User: A helical glutamine stands out at this site, with both CDR1 and CDR3 of a nanobody resting against it. The target is a protease inhibitor I9 family protein from Bacillaceae, possibly a single domain of it.

Target: MNSSIYVDPKIDLNSEESIEVIIQFKTNPAKVQIALSDAGLTLDQAMQNVEESHKRFEAELIRISNEHLISFDILNRYKEVYNGVAMRIQGVNIKYLLQSSEMKAIHLNSQMSIPIQPNDPRYQI

Starting nanobody: EVQLQASGGGLVQAGGSLRLSCAASGSILLIESMAWYRQSPGKERELVAKSTSRGNSYADSVKGRFTISNDAAKNTVDLQMNSLKPEDTAVYYCNARVLAKVGNWIRKEDVWGQGTQVTVSS

Computed backbone of the complex, before any changes:
């Protein structure tokens, strides 16, 4: 039953354009793991579980990339409040990532704040 | 609801050939693998041949005699069975592991077709 992945309906899986997505892992962040644990899970062990989830996902990415000749760009790795990555990838290639055993959900990187203005110096670079 | 339809079984003399076919239908986003299994009376179901993006693999007992092939455009997988032996007599099942679209969810499904009887007489 944990073989379902949520896909943000705003994502166009048929697009040849590169888009930015945020991927949530099935492994919870360390503080959430501790809050849900009945058996006294330590912070060190919970953090190790987070580190291992990233290692497993990146190994999956290498395998999938080689098998399907796709490319992607990891933009950020989140390990504290959120466990996952931000990634740039063509929409049409996202279906290959959905083979992952680590992925819980994928969302369009909407940046919940006000859209970046082209001339705003706070968002240049 | 992904469905698999298997066909091509029958009765054949030892040394003969048969070709099995399996077609997948439904809301399929991606087929991760397609495979043929078989089950003889009193035995466990066993893998015969498997096709993935990484290539094809075969059980030792059929290697060199059976060939799995797929047609991604038709979502089909065939099993060409040559040099058939009485011990190949079994019910043959096709299997697919797929990514299916269900609303906003992608569900990983392990789907089985109905069996088709292959009987190889001496």
């Amino acid at each position: 039953m944990n073989s379902s992945i949520y896909v943000d309906p705003k994502i166009d899986l048929n697009s040849e354009e590169s888009i930015e997505v945020i991927i949530q892992f099935k492994t919870n962040p360390a503080k959430v793991q501790i809050a849900l644990s009945d058996a006294g899970l330590t912070l060190d062990q919970a953090m190790q579980n987070v580190e291992e989830s990233h290692k497993r996902f990146e190994a999956e990415l290498i395998r999938i990339s080689n098998e399907h000749l796709i490319s992607f760009d990891i933009l950020n790795r989140y390990k504290e409040v959120y466990n996952g990555v931000a990634m740039r990838i063509q929409g049409v290639n996202i279906k290959y990532l959905l083979q992952s055993s680590e992925m819980k959900a994928i969302h369009l990187n909407s940046q919940m704040s006000i859209p970046i203005q082209p001339n705003d110096p706070r968002y240049q670079i | 609801e992904v469905q698999l339809q298997a066909s091509g079984g029958g009765l054949v003399q030892a040394g003969g050939s048969l070709r099995l076919s399996c077609a997948a239908s439904g809301s399929i986003l991606l087929i991760e693998s397609m495979a043929w299994y078989r089950q003889s009376p009193g035995k466990e179901r066993e893998l015969v041949a498997k096709s993935t993006s990484r290539g094809n693999s075969y059980a030792d007992s059929v290697k060199g005699r059976f060939t799995i092939s797929n047609d991604a455009a038709k979502n089909t997988v065939d099993l060409q069975m040559n040099s058939l032996k009485p011990e190949d007599t079994a019910v043959y099942y096709c299997n697919a592991r797929v990514l299916a679209k269900v609303g906003n969810w992608i569900r990983k499904e392990d789907v089985w077709g109905q069996g088709t009887q292959v009987t190889v007489s001496s």

How do they fit together?

Expert: That glutamine is target Q99. CDR1 covers its helix, CDR2 reaches target E67, and CDR3 pairs with the target strand from I5 to V7. Every structure and binding effect here is calculated, not measured. Numbering runs sequentially along each chain, without an antibody scheme. Each step edits the nanobody and is compared with the incumbent, the best design so far.

User: What does K108→H do? This CDR3 lysine lies against target Q99, hydrogen-bonds to the backbone of Q99 and S100, and pairs its main chain with S3.

Expert: It is predicted to bind far worse, and no reliable pose emerges. Histidine is shorter and mostly uncharged, so it may fail to reach the backbone oxygens that lysine serves.

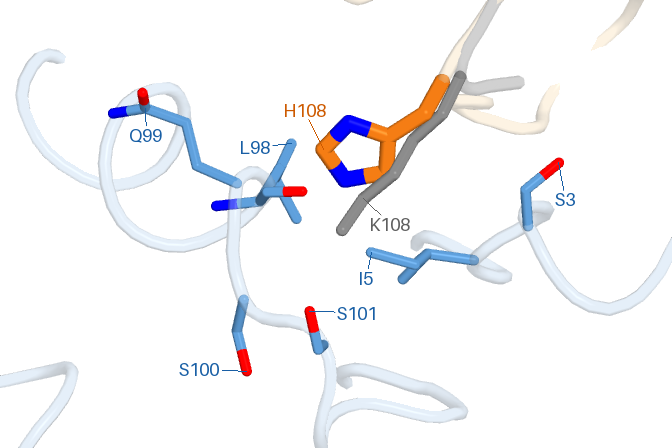
K108→H overlaid on the earlier pose near target S3, Q99 and S100, with the old side chain gray, the new one orange and target residues blue. Dashes in these pictures mark polar contacts in a single prediction; the text follows the consensus of the predictions, so the two can differ.

User: And S53→A + S57→T in CDR2? S53 hydrogen-bonds to target E67, while S57 has no lasting contact.

Expert: The pair is superior by the score and becomes the incumbent. A53 only grazes target H68, and T57 stays clear of the target. The serine's hydrogen bond seems dispensable, but the contacts don't explain the gain or show which edit supplies it.

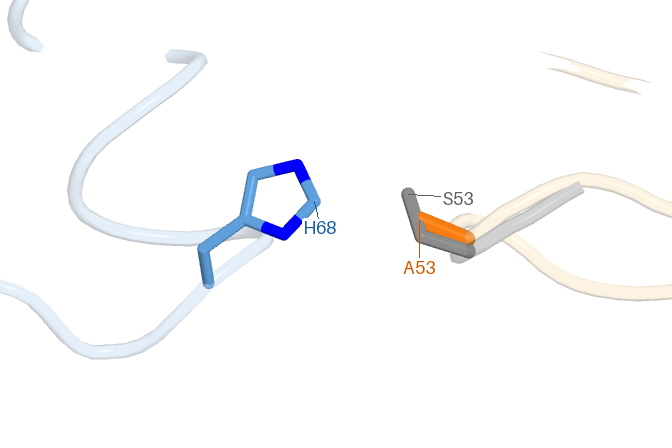
S53→A beside target H68, with the old binder overlaid on the new pose.

User: What about L30→G + I106→V? L30 rests on target Y96 and Q99, and I106 pairs its backbone with I5 while touching L98.

Expert: This underperforms badly in silico, leaving the pose uncertain. Glycine removes a whole hydrophobic side chain and loosens the loop, whereas valine trims one carbon, though this step cannot separate their effects.

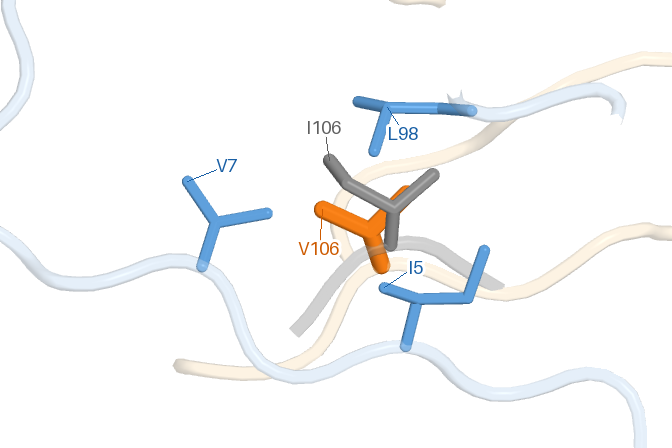
I106→V on the earlier pose, near target I5, V7 and L98.

User: How does N104→W + K108→W fare? N104 lies against target Y6 and P9 and pairs its backbone with V7; K108 still bonds to the Q99 and S100 backbone.

Expert: It is predicted to be highly deleterious, with no trustworthy placement. Two large rings could crowd both ends of the paired strand, and the lysine's charge is gone too.

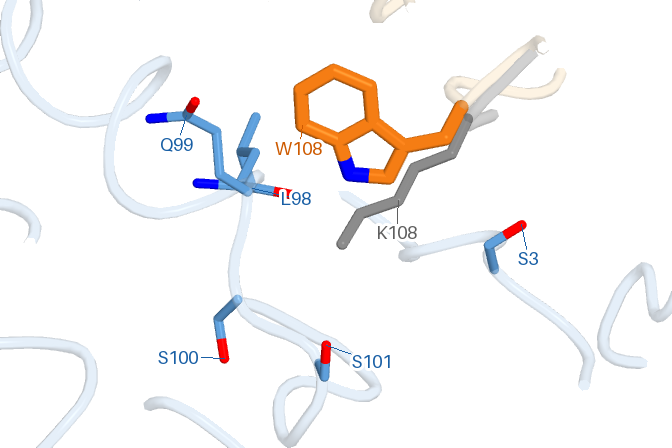
K108→W on the earlier pose, near target S3, Q99 and S100.

User: What happens with L99→I + W105→F? Binder L99 contacts target L98 and Q99, and W105 lies across S4, I5 and Y6.

Expert: The variant is far inferior by the score and has no dependable pose. Both edits look conservative, but isoleucine branches nearer the backbone and phenylalanine is smaller, without a hydrogen-bond donor. Either might spoil the fit.

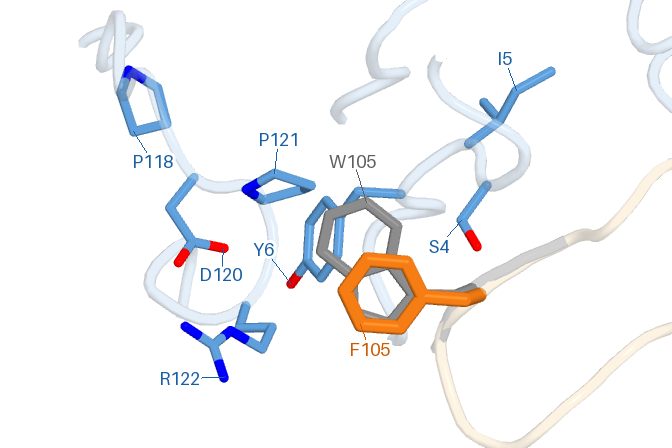
W105→F with target S4, I5, Y6 and P121.

User: And I106→V alone, at the residue that pairs with target I5 and touches L98?

Expert: It is predicted to bind better and becomes the incumbent. V106 keeps both interactions, although binder K108 loses its bond to the target S100 backbone. Valine suits strands, and its smaller size may ease the fit. This also points to L30→G as the trouble in the earlier pair.

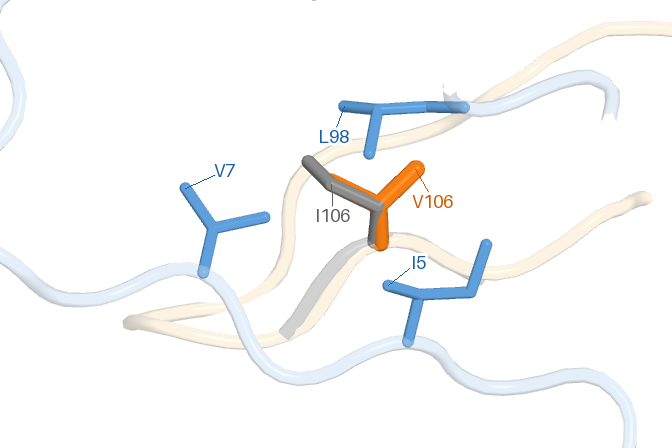
I106→V among target I5, V7 and L98.

User: What of K101→L + V106→W? K101 just brushes target L13, and V106 sits against I5 and L98.

Expert: Together they are predicted to be very harmful, and the binder finds no convincing position. Tryptophan may be too bulky between the target's strand and helix, though losing the lysine could also matter.

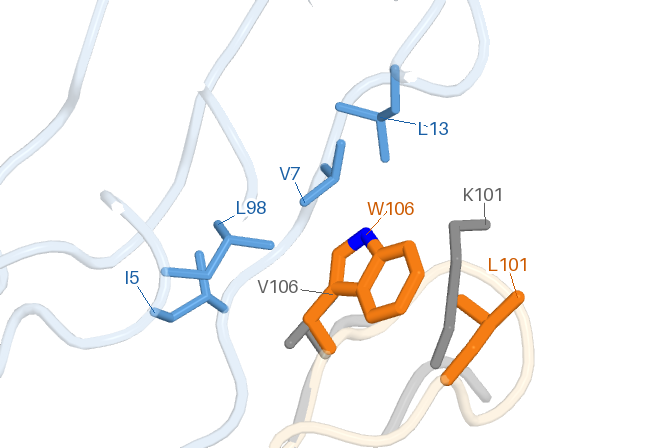
K101→L + V106→W near target I5, V7, L13 and L98.

User: How about A53→L + K108→Y? A53 grazes target E67 and H68, while K108 lies along Q99 and bonds to its backbone.

Expert: This underperforms the incumbent in silico. L53 only skims H68, and Y108 touches Q99 without the hydrogen bond. Binder V106 gains contact with target V7, but binder L29 and E32 lose target K95 and Q99, respectively. The missing bond and weaker CDR1 contact plausibly explain the drop.

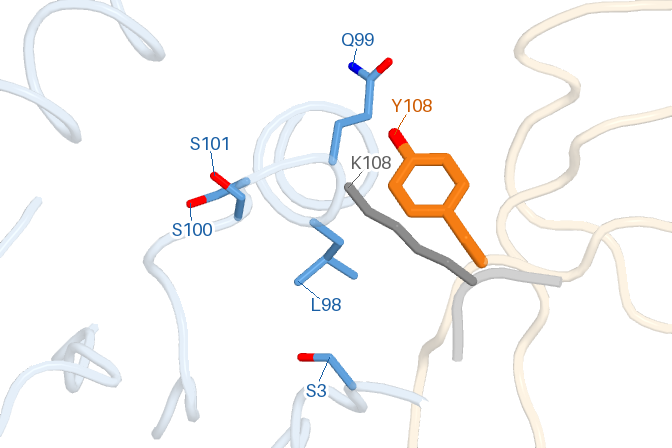
K108→Y near target S3, Q99 and S100.

User: And L29→R + R107→S? L29 nestles against target L13 and K95, and R107 touches S4.

Expert: The pair is predicted to bind much worse, with its pose unresolved. Arginine at 29 would put positive charge beside target K95, while serine at 107 may fall short of S4.

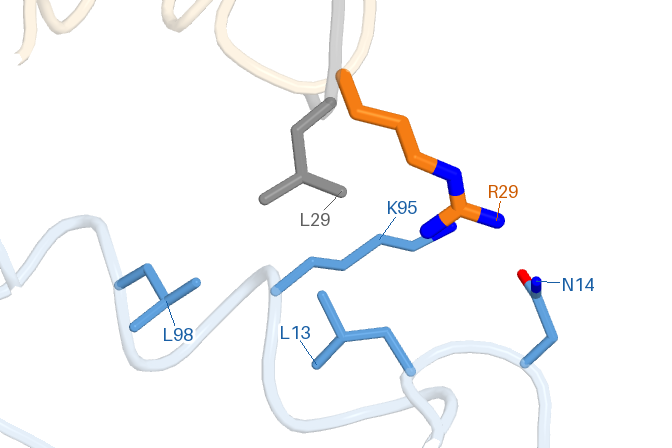
L29→R on the earlier pose, near target L13 and K95.

User: What does R54→Y do? This CDR2 arginine lies against target E67 and forms a salt bridge with it.

Expert: It is inferior by the score. Y54 still touches E67, and binder A53 now does so more firmly, but the salt bridge is gone. Contact alone apparently cannot replace the charge pairing.

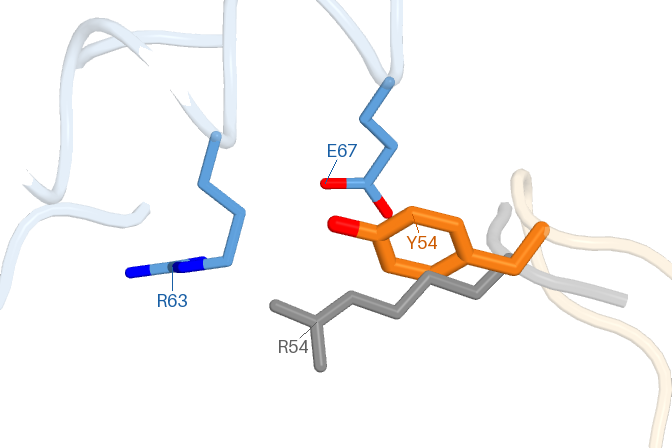
R54→Y with target R63 and E67.

User: And L30→M, where the leucine rests on target Y96 and Q99?

Expert: It is predicted to be strongly deleterious. M30 touches the same residues, so the contacts don't account for the drop. Leucine's branched shape may fill this spot better than a flexible, straight chain.

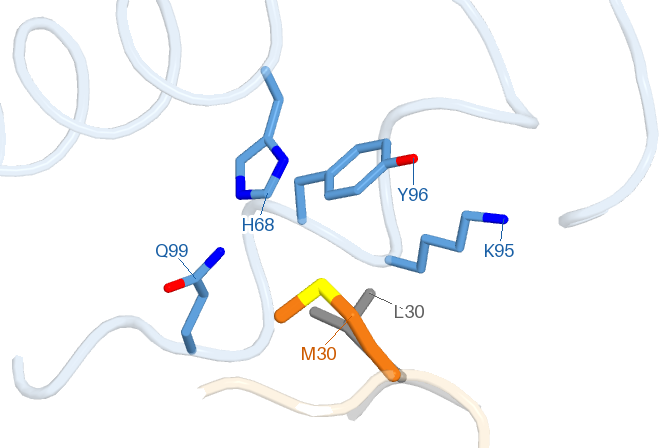
L30→M near target H68, K95, Y96 and Q99.

User: What about K101→T + N104→D? K101 brushes target L13, and N104 meets Y6, V7 and P9.

Expert: The score puts this far below the incumbent, and no reliable pose forms. Aspartate keeps asparagine's shape but would bring charge against a ring and a proline. The threonine edit may share the blame.

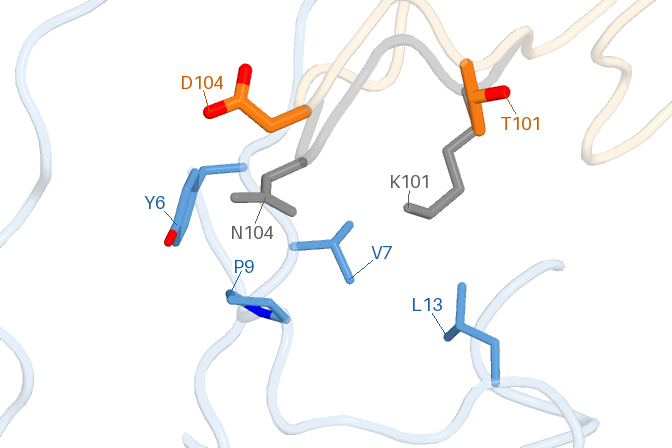
K101→T + N104→D on the earlier pose, near target Y6, V7, P9 and L13.

User: How does L30→Y + W105→T fare? L30 contacts target Y96 and Q99; W105 covers S4, I5 and Y6 and, in this incumbent, P118 and P121.

Expert: It underperforms severely in silico, without a credible placement. Tyrosine may overfill the leucine's spot, and threonine offers little of tryptophan's broad surface.

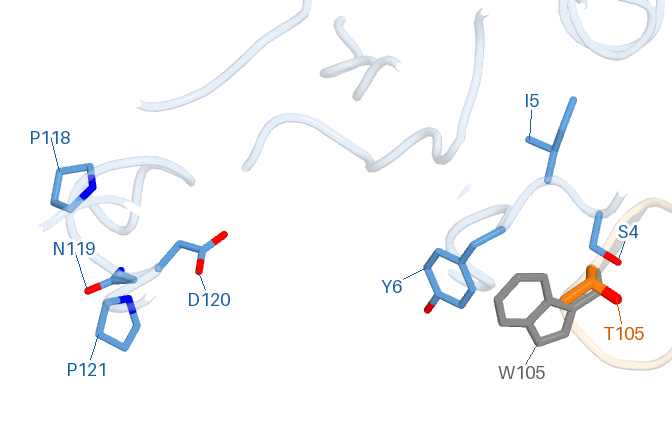
W105→T with target S4, I5, Y6, P118 and P121.

User: And L29→D + E32→N in CDR1? L29 touches target L13 and K95, and E32 touches Q99.

Expert: These are predicted to be very harmful, leaving the pose in doubt. Aspartate might seem a match for K95, but leucine probably uses that lysine's hydrocarbon stem together with L13. Asparagine also shortens the reach toward Q99.

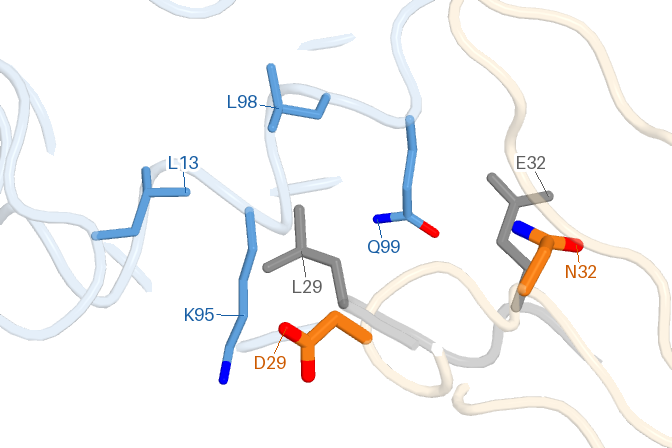
L29→D + E32→N on the earlier pose, near target L13, K95 and Q99.

User: What happens with L29→R + N104→K? L29 sits by target L13 and K95, and N104 by Y6, V7 and P9.

Expert: Predicted binding is far worse, and the complex stays ill-defined. Both edits put charge against largely nonpolar surfaces, a possible cause that neither position has isolated.

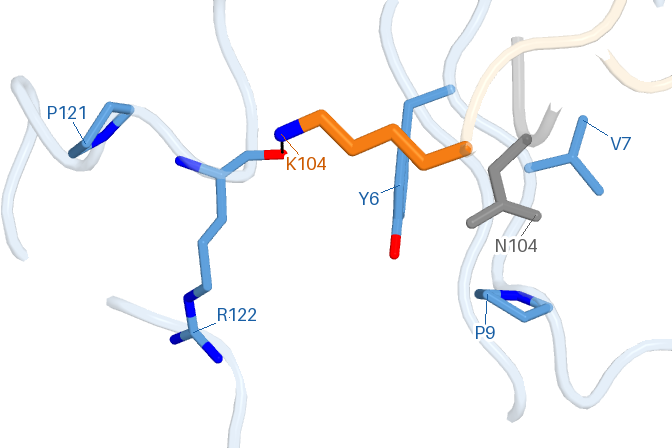
N104→K near target Y6, V7 and P9.

User: What of L30→H + K101→I? L30 lies on target Y96 and Q99, and K101 skims L13.

Expert: This is greatly inferior by the score, with no dependable pose. A polar ring may be a poor substitute for leucine, consistent with a shape-sensitive spot, although the effect of K101→I is unknown.

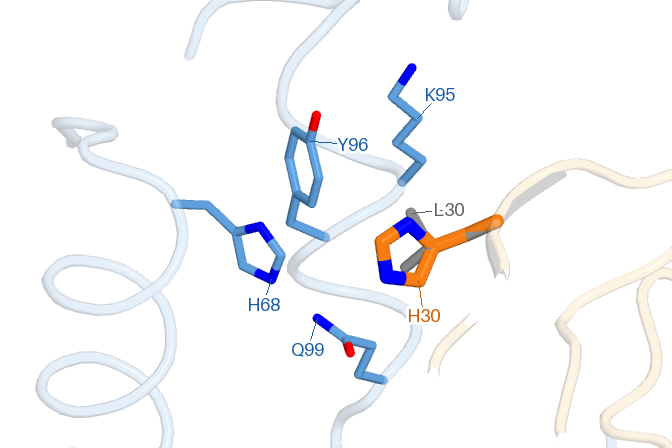
L30→H on the earlier pose, near target H68, Y96 and Q99.

User: And A53→S + W105→Y? A53 grazes target E67 and H68, and W105 spans S4 to Y6 plus P118 and P121.

Expert: The pair is predicted to be neutral, so the incumbent stays. S53 grazes the same residues without regaining its hydrogen bond. Y105 keeps S4 and Y6 but loses I5 and the prolines, while binder V106 picks up target V7. An aromatic ring with a polar group seems adequate here.

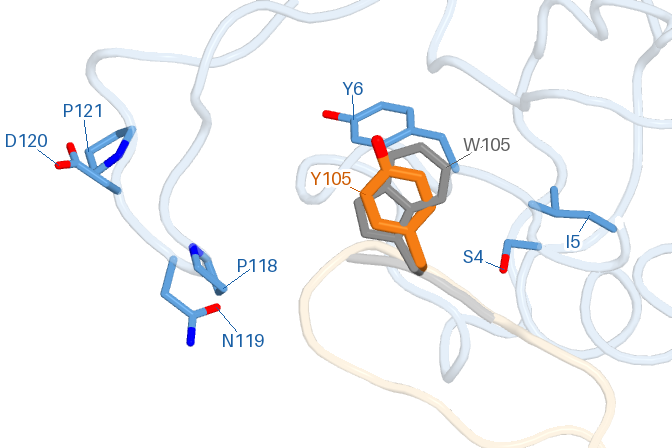
W105→Y with target S4, I5, Y6, P118 and P121.

User: How about V102→R + K108→R? V102 has no lasting target contact, while K108 touches Q99 and bonds to its backbone.

Expert: This outperforms the incumbent in silico and replaces it. R108 keeps the bond to the target Q99 backbone and adds a main-chain hydrogen bond to N2, while R102 makes no stable contact. Arginine preserves lysine's reach and charge, which may suit this spot, but neither edit can take sole credit.

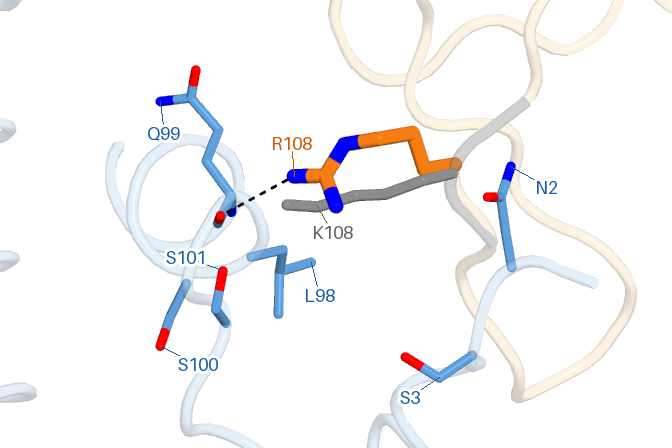
K108→R near target N2, S3, Q99 and S100.

User: Which design is best overall?

Expert: The one carrying S53→A + S57→T + V102→R + I106→V + K108→R. It is predicted to bind far better than the start, with moderate confidence in its interface.

Final nanobody: EVQLQASGGGLVQAGGSLRLSCAASGSILLIESMAWYRQSPGKERELVAKSTARGNTYADSVKGRFTISNDAAKNTVDLQMNSLKPEDTAVYYCNARVLAKRGNWVRREDVWGQGTQVTVSS

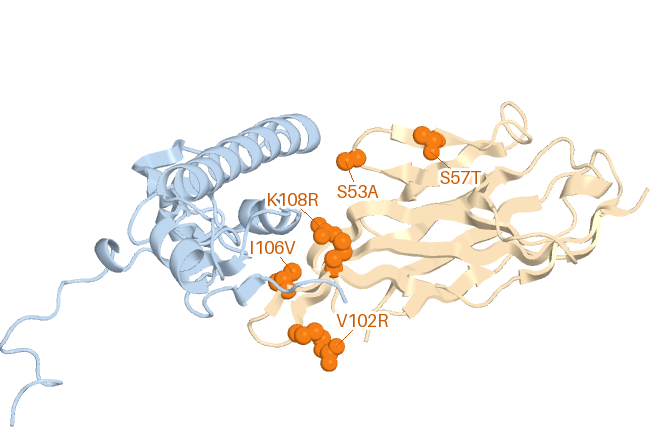
The final complex, with the target pale blue, the binder pale orange and side chains that differ from the start as orange spheres.

User: What does this target want from a binder?

Expert: The predictions favor a CDR3 that pairs its backbone with target V7 and I5 through binder positions 104 and 106. They favor a compact valine at 106 against target L98, tryptophan or possibly tyrosine at 105 over S4 and Y6, and a long, positive side chain at 108 bonding to the Q99 backbone.

Around that strand, they favor leucine at binder 30 against target Y96 and Q99, and arginine at 54 paired with target E67. Binder L29, E32, L99 and N104 also carry the modelled interface and seem worth keeping, though they change only in paired edits.

The predictions count against rings at 108, great bulk at 106, charge at 29 or 104, and even a mild replacement for L30. Only the cases of histidine at 108 and methionine at 30 among these rest on single edits, so the others are less certain.